Q: What surface does this nanobody cover on its target, a glutamyl-tRNA reductase dimerisation domain-containing protein from Actinomycetota?

A: A largely helical one, where charged side chains mingle with small alanines. All structures and outcomes here are computed, and none has been confirmed by experiment.

Q: Here is the target: MSRRARAFHRHAQAVLDHELLRARKRLADLPGERRAALEEETARVVAAVVDSVLEESRREPALARALGSIYGPEPAWEPRVVSWAAD

And the starting nanobody, numbered sequentially rather than by an antibody scheme: QVQLVESGGGLVQAGGSLRLSCAASGFTFSTYFMRWYRQAPGKEREWVAAINGNTGRTYYADSVKGRFTISRDNAKNTVYLQMNSLKPEDTAVYYCNVLKIKSLGQTKEYWGQGTQVTVSA

This is the structural model for those sequences.
Amino acid sequence: MSRRARAFHRHAQAVLDHELLRARKRLADLPGERRAALEEETARVVAAVVDSVLEESRREPALARALGSIYGPEPAWEPRVVSWAAD
Amino acid sequence: QVQLVESGGGLVQAGGSLRLSCAASGFTFSTYFMRWYRQAPGKEREWVAAINGNTGRTYYADSVKGRFTISRDNAKNTVYLQMNSLKPEDTAVYYCNVLKIKSLGQTKEYWGQGTQVTVSA
């Protein structure tokens, strides 16, 4: 998996993890099995959406350029925060 | 190929403790969840606990919450189920399960062969 693909995956996962944490109190009444299933399904959806966009970008130069604008070359150091608002 | 090897089952008196292990191998860079299920004679398989293999977040069935603890050891690729304050109702075959999230959101489940836990009154 390329550096750009990993950055996109990390960003999408971080966004959904953040939203799940924000919803945690509203979800607290659900049984543990249902809360686990929600996280599992969310991970499946992230993979489905991100991989579909990455696959389409192989055929669409404009999409590949847009992804490069957002997730392009990183500094040699590893950032702790992925920005989704860049560019 | 993912392979799961369970251990740690046995016979124990009520109020006692056991620790189950599930050693996993064959993982690649992917998102995965490890779970414990159990099946008592004549009953349907019941979900017990789960852990997100990537974040360590845990979940428990109400019937075991506060008594059982799921954990993982990243260095050994092993998941544990610490079972305390055991009751005869906990008697079952315990199964380790892995849910692997593959590319494009496809999923694959893997099951261990199970380990017997028997809790005597």
């Amino acid at each position: 998996m390329s550096r750009r693909a990993r950055a996109f995956h990390r960003h999408a996962q971080a966004v959904l993890d953040h939203e799940l944490l924000r919803a945690r109190k509203r979800l607290a009444d659900l049984p543990g099995e249902r809360r686990a299933a929600l996280e599992e399904e969310t991970a499946r959806v992230v993979a489905a959406v991100v991989d579909s966009v990455l696959e389409e970008s192989r055929r669409e130069p404009a999409l590949a350029r847009a992804l490069g604008s957002i997730y392009g070359p990183e500094p040699a150091w590893e950032p702790r925060v992925v920005s989704w608002a860049a560019d | 190929q993912v392979q799961l090897v369970e251990s740690g089952g046995g016979l124990v008196q009520a109020g006692g403790s056991l620790r189950l292990s599930c050693a996993a191998s064959g993982f690649t860079f992917s998102t995965y969840f490890m779970r414990w299920y159990r099946q008592a004679p004549g009953k349907e398989r019941e979900w017990v606990a789960a852990i997100n293999g990537n974040t360590g977040r845990t979940y428990y069935a109400d019937s075991v919450k506060g008594r059982f603890t799921i954990s993982r050891d990243n260095a050994k690729n092993t998941v544990y189920l610490q079972m305390n304050s055991l009751k005869p109702e906990d008697t079952a075959v315990y199964y380790c399960n892995v849910l692997k999230i593959k590319s494009l959101g496809q999923t694959k489940e893997y099951w261990g062969q199970g380990t017997q836990v028997t809790v005597s009154a």

The first mutant combines R35Y and L104I. Binder Arg35 forms a salt bridge with target Glu40, while Leu104 lies against target Asp51 and hydrogen-bonds to it through the backbone. How would you categorise the pair?

A: Strongly affinity-reducing, by prediction, and no reliable pose emerges. Tyrosine cannot replace arginine's charge, a plausible cause, though L104I may contribute.

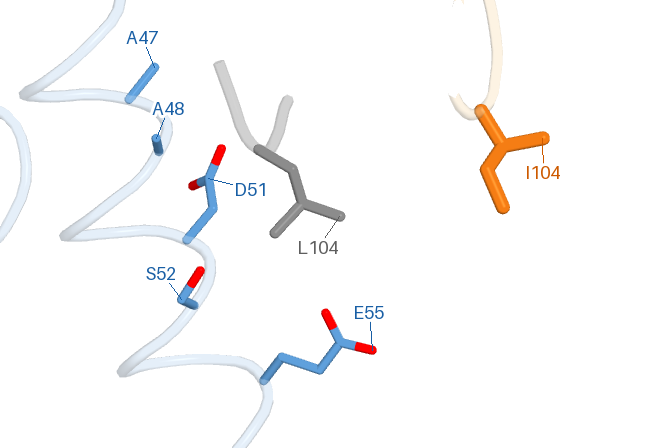
L104I near target Asp51, overlaid on the earlier pose, with the old side chain gray, the new orange and target residues blue. Dashes in these pictures mark polar contacts in a single prediction; some don't hold up in repeat predictions, and the text doesn't count them.

Q: Next come S30G, T31I, G53K and S103P. Thr31 grazes target Ala43, Ser103 grazes target Asp51, and the others have no stable contact. Should I expect a boost?

A: Yes, a boost is predicted, and this becomes the incumbent. The pose shifts: Ile31 packs against target Gln13, binder Phe29 reaches target His9, and binder Thr55 and Arg57 meet target Asp17. Gly30 and Lys53 remain unengaged, and Pro103 only brushes Asp51. The wider footprint probably helps, but no single swap can take the credit.

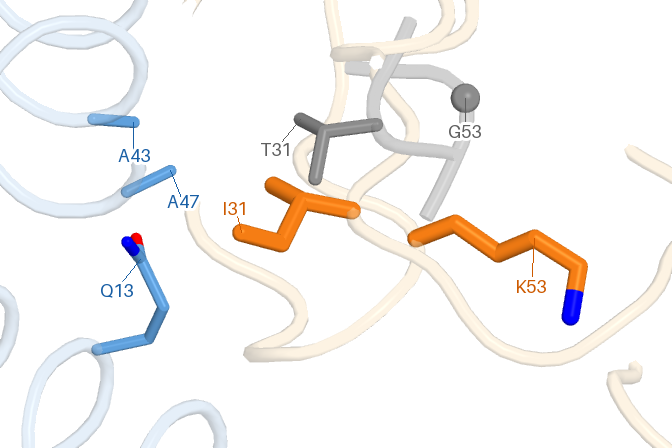
T31I and G53K with target Gln13, Ala43 and Ala47.

Q: Take F33L, G56I, L99Y and P103G. Phe33 rests on target Glu39, Glu40 and Ala43, Leu99 on Glu40, and Pro103 skims Asp51; Gly56 has no partner. Will this bind worse?

A: Yes, worse in the model. The binder settles differently, with Leu33 at target Asp17, Leu20 and Leu21, and Tyr99 taking over Phe33's former patch. Exchanging their bulk may disrupt the original fit.

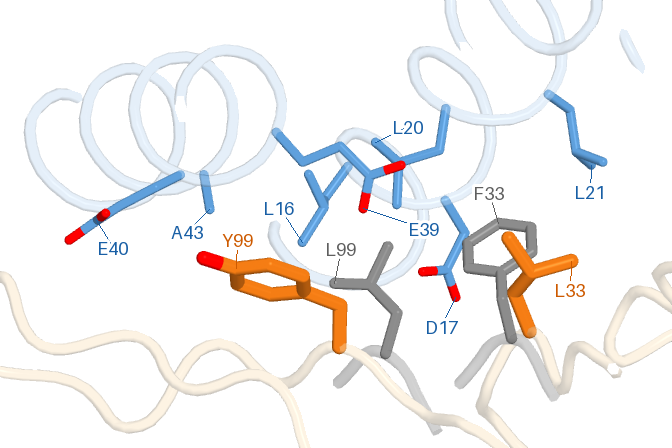
L99Y and F33L with target Leu20, Glu39 and Glu40, the old binder overlaid on the new pose.

Q: What verdict would you give N54T, R57F, L99E and G105N? Arg57 bridges target Asp17 and Glu39 and lies along Leu20 and Leu21. Leu99 contacts target Glu40, Gly105 grazes Arg44 and Ala48, and Asn54 is free.

A: Very unfavourable; predicted binding drops steeply, with no dependable pose. Removing a positive charge and adding a negative one beside these acidic residues probably creates an electrostatic mismatch.

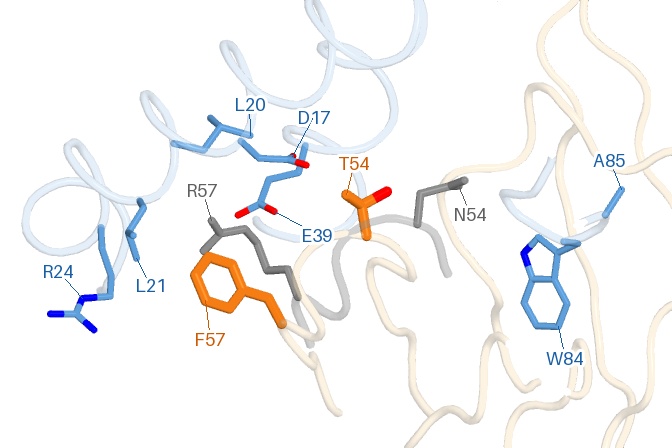
R57F and N54T with target Asp17, Leu20 and Glu39.

Q: Now F29D, T55A, R57K and G105D. Phe29 nestles against target Met1, Arg6, His9 and Trp84, and Thr55 against Asp17. Arg57 has its two salt bridges, Gly105 its faint contacts. Does this outperform the incumbent?

A: No, it is predicted to underperform badly. In a shifted pose, Asp29 pairs with target Arg6 and Lys57 keeps only the Asp17 bridge, while Ala55 and Asp105 hold nothing. One new ion pair apparently cannot repay the combined losses.

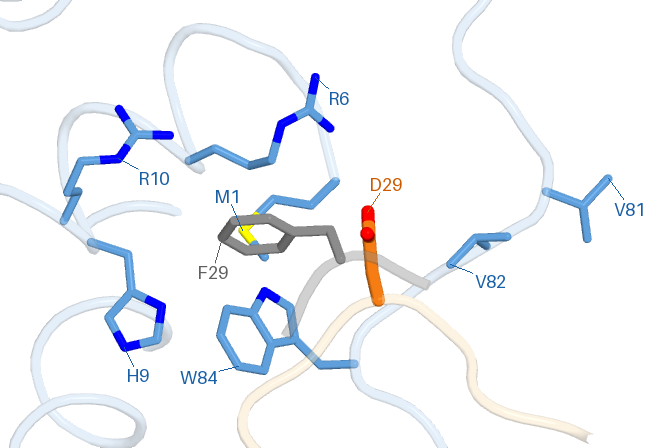
F29D with target Met1, Arg6, His9 and Trp84.

Q: Categorise R57S with K108R. Arg57 spans target Asp17 and Glu39, whereas Lys108 has no lasting contact.

A: Sharply affinity-reducing in the prediction. Neither new residue engages the target, and the pose moves. Serine is short and uncharged, so the lost bridges are the likelier cause.

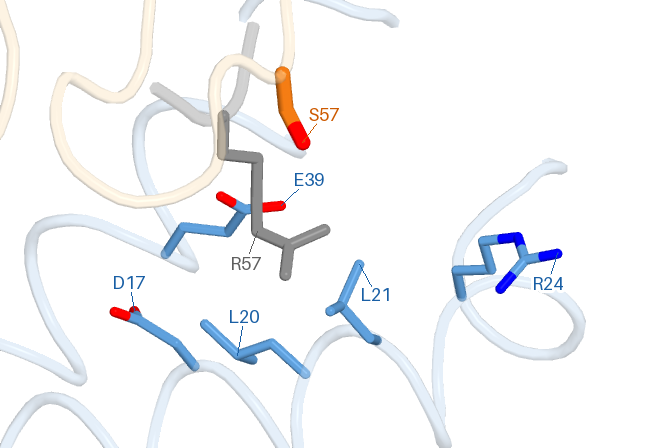
R57S with target Asp17, Leu21 and Glu39.

Q: Suppose R57S, replacing that same bridging arginine, comes with Q106R, where the glutamine has no partner. Should I expect a boost?

A: No, expect a large decline in modelled binding. Neither Ser57 nor Arg106 finds a contact. Two similar results sharing R57S suggest that this incumbent leans on Arg57.

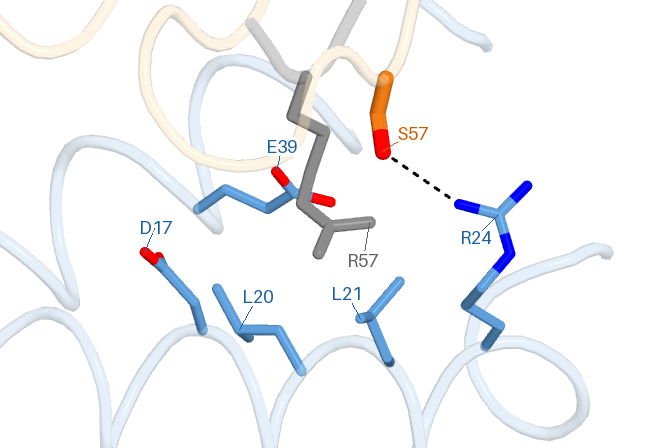
R57S with target Asp17, Leu20 and Glu39.

Q: Is R35F with K53R going to bind worse? Binder Arg35 pairs with target Glu40, and Lys53 has no regular contact.

A: Yes, far worse by prediction, with no trustworthy pose. K53R is conservative, so suspicion falls on another aromatic ring displacing the salt bridge to Glu40.

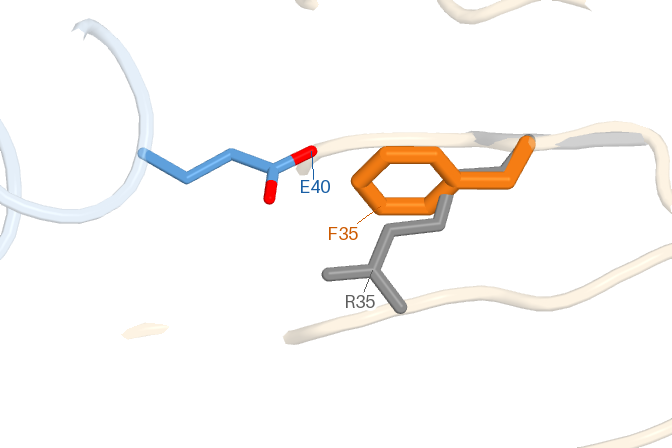
R35F beside target Glu40, overlaid on the earlier pose.

Q: What is your verdict on T55R and Y59E? Thr55 touches target Asp17. Tyr59 lies across the target's Arg35, Ala36 and Glu39, hydrogen-bonding to Glu39.

A: Very unfavourable; computed binding falls far, and the pose is unresolved. Glutamate removes the ring and would put a negative charge beside Glu39. Crowding by Arg55 could also matter.

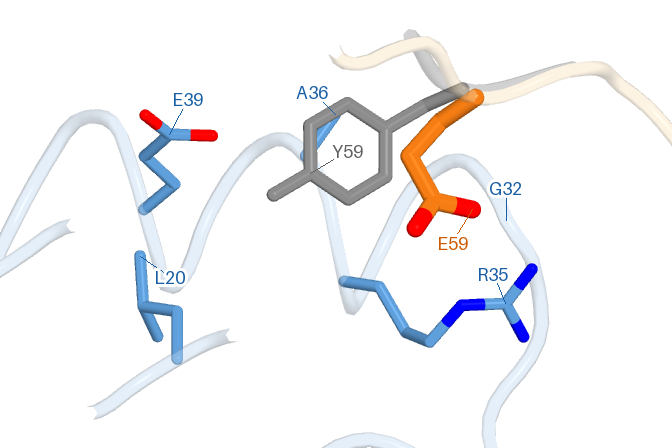
Y59E with target Arg35, Ala36 and Glu39, overlaid on the earlier pose.

Q: Does F29E with R57K outperform the incumbent? Phe29 occupies the target's Met1, Arg6, His9 and Trp84 patch, and Arg57 links its Asp17 and Glu39.

A: No, it underperforms in the model. Glu29 retains only Trp84, and Lys57 merely skims Glu39. As the pose shifts, binder Ile31 and Thr55 lose their partners too. Lysine keeps the charge but may lack the reach of arginine's broad, branched tip.

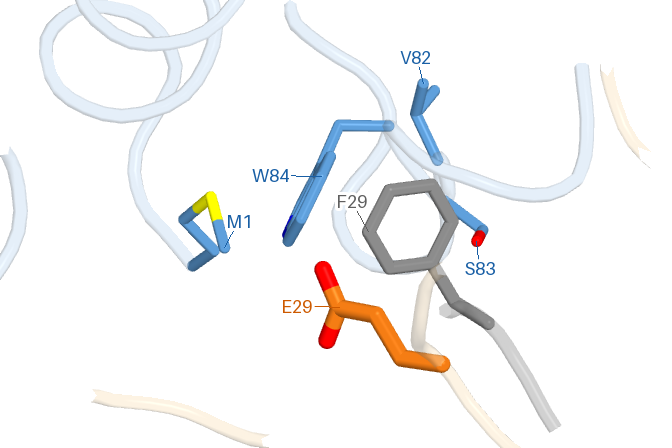
F29E with target Met1 and Trp84, the old binder overlaid on the new pose.

Q: Categorise F33H, A50S, N54S and G105F. Phe33 covers target Glu39, Glu40 and Ala43. Ala50 brushes target Ala36 and Glu40, Gly105 brushes Arg44 and Ala48, and Asn54 is unengaged.

A: Strongly affinity-reducing, as computed. His33 keeps both glutamates but loses Ala43, the serines change little, and Phe105 packs against target Arg44, Val45 and Ala48. The contacts hardly explain so large a drop; a smaller, more polar ring at 33 or lost flexibility at 105 might.

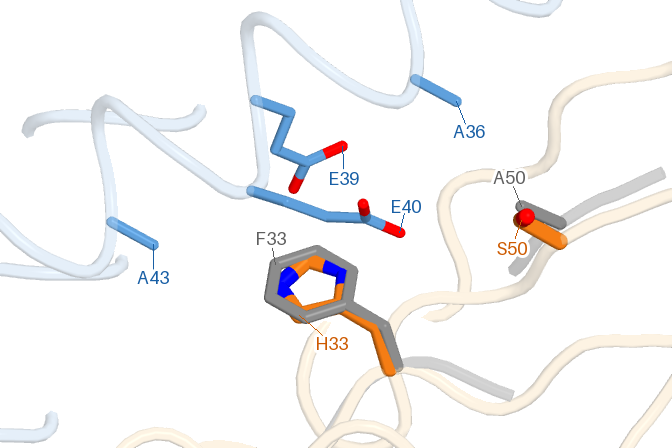
F33H and A50S with target Ala36, Glu39, Glu40 and Ala43.

Q: K100H and K102T replace two CDR3 lysines, neither in stable contact with the target. Should I expect a boost?

A: Yes, the model favours it, making this the incumbent. His100 stays free and Thr102 just grazes target Ala47, but their neighbours change. Ile101 gains target Glu40, Pro103 packs against Met1 and His9, and the backbones of Pro103 and Gly105 hydrogen-bond to His9 and Arg44 respectively. Leu104 loses its bond to target Asp51. Shedding positive charge may let the loop settle near the target's arginines.

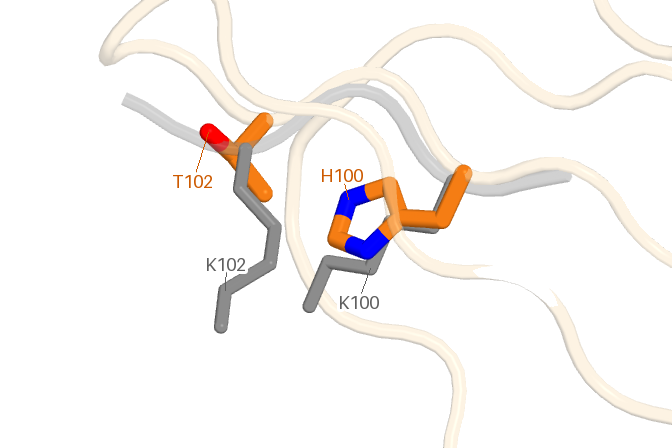
K100H and K102T, with no target residue near enough to draw.

Q: Will F33Y with G105P bind worse? Phe33 sits on target Glu39, Glu40 and Ala43, and Gly105 has that backbone bond to Arg44.

A: Yes, worse, according to the prediction. Tyr33 keeps the packing and adds a hydrogen bond to Glu39. However, Pro105 disengages and Pro103 loses its bond to target His9. Proline restricts the backbone and lacks an amide hydrogen, so a disturbed loop may outweigh the added bond.

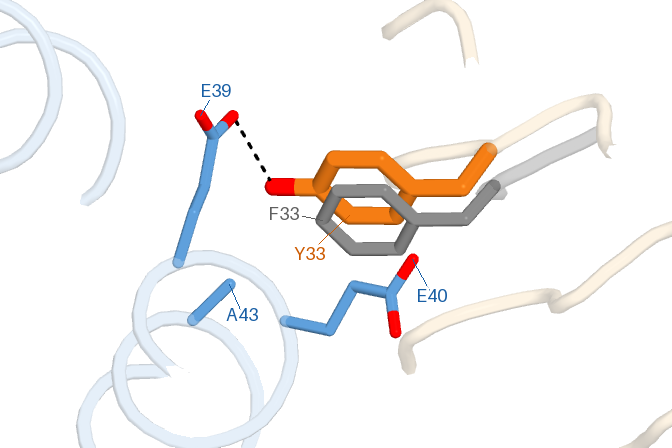
F33Y with target Glu39, Glu40 and Ala43.

Q: What verdict for F29S with R57S? Phe29 now contacts target Met1, Arg6, His9 and Arg10, and Arg57 still bridges Asp17 and Glu39.

A: Neutral; predicted binding is about flat, and the incumbent stays. Both serines barely reach the target, and Pro103 gains target Trp84, while Ile101 loses Glu40 and Gly105 its Arg44 bond. These contacts do not explain the tolerance. Perhaps the revised CDR3 reduces reliance on Arg57, or F29S compensates.

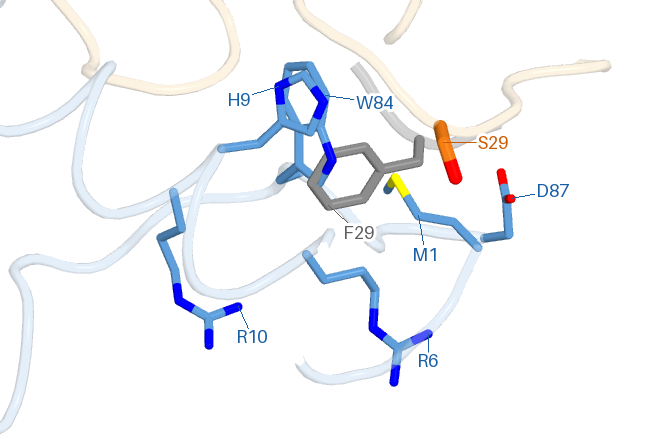
F29S with target Met1, Arg6, His9 and Trp84.

Q: Consider F33Y, R35Y, G56A and I101T. Phe33 and Ile101 together cover target Glu39, Glu40, Ala43 and Arg44. Binder Arg35 pairs with Glu40, and Gly56 is free. Does this outperform the incumbent?

A: No, it falls far short in the prediction and has no credible pose. That repeats the pattern for replacing binder Arg35, although the smaller, polar Thr101 could also weaken packing.

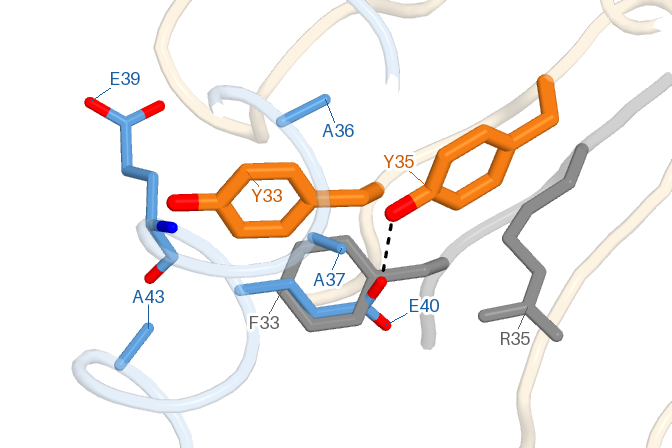
F33Y and R35Y with target Glu39, Glu40 and Ala43.

Q: Categorise F29R with G105S. Phe29 lies against target Met1, Arg6, His9 and Arg10, and Gly105 bonds to Arg44.

A: Affinity-reducing, by prediction. Arg29 forms a salt bridge with target Asp87 but sits near the like-charged Arg6. Ser105 hydrogen-bonds to target Ala47, Ala48 and Asp51, while Ile101 loses Glu40. Repulsion or a displaced loop may outweigh the new bonds.

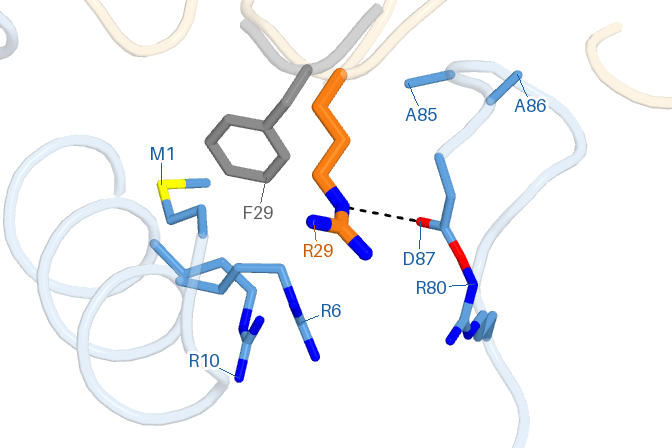
F29R with target Arg6, Arg10 and Asp87.

Q: Should I expect a boost from I31F, R57H, T102N and G105Y? Ile31 contacts target Gln13, Arg57 bridges Asp17 and Glu39, Thr102 skims Ala47, and Gly105 bonds to Arg44.

A: No, expect a steep decline in computed binding. Phe31 adds target His9, and His57 offers hydrogen bonds in place of salt bridges. Asn102 and Tyr105 are unengaged, Ile101 loses target Glu40, and Pro103 loses its His9 bond. Weaker charge pairing and an unsettled CDR3 may both contribute.

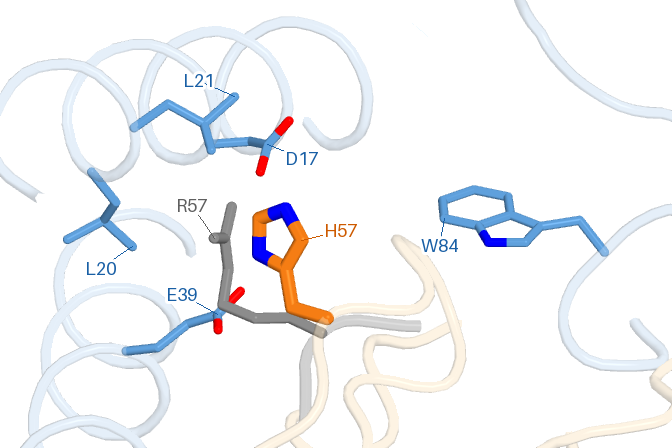
R57H with target Asp17, Leu20 and Glu39.

Q: Which design comes out best overall?

A: The one carrying S30G, T31I, G53K, S103P, K100H and K102T. It has a confidently modelled interface and is predicted to bind far better than the start.

Its sequence is: QVQLVESGGGLVQAGGSLRLSCAASGFTFGIYFMRWYRQAPGKEREWVAAINKNTGRTYYADSVKGRFTISRDNAKNTVYLQMNSLKPEDTAVYYCNVLHITPLGQTKEYWGQGTQVTVSA

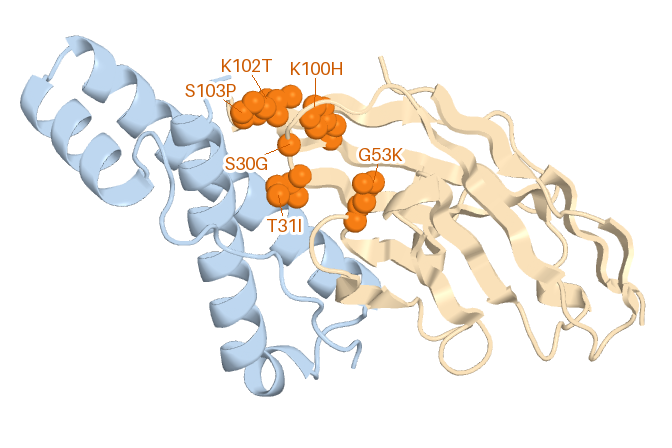
The final complex, with the target pale blue, the binder pale orange and side chains that differ from the start as orange spheres.

Q: What does this target want from a binder?

A: The predictions favour positive charge facing its acidic residues: binder Arg35 at target Glu40, and Arg57 between Asp17 and Glu39, though the latter proves dispensable alongside F29S once CDR3 has changed. Around these, they favour the binder's aromatic Phe33 and Tyr59 and aliphatic Leu99 and Ile101, lying along the target helix from Arg35 to Arg44.

Binder Phe29, Ile31 and Pro103 extend the packing towards target His9 and Gln13. The preferred CDR3 drops the lysines at 100 and 102 and keeps glycine at 105.

The predictions argue against aromatic residues at binder position 35, charged ones at 29, and acidic ones facing the target's glutamates. Because every mutant combines swaps, each of these preferences is an inference, and an extra hydrogen bond or salt bridge does not guarantee better modelled binding.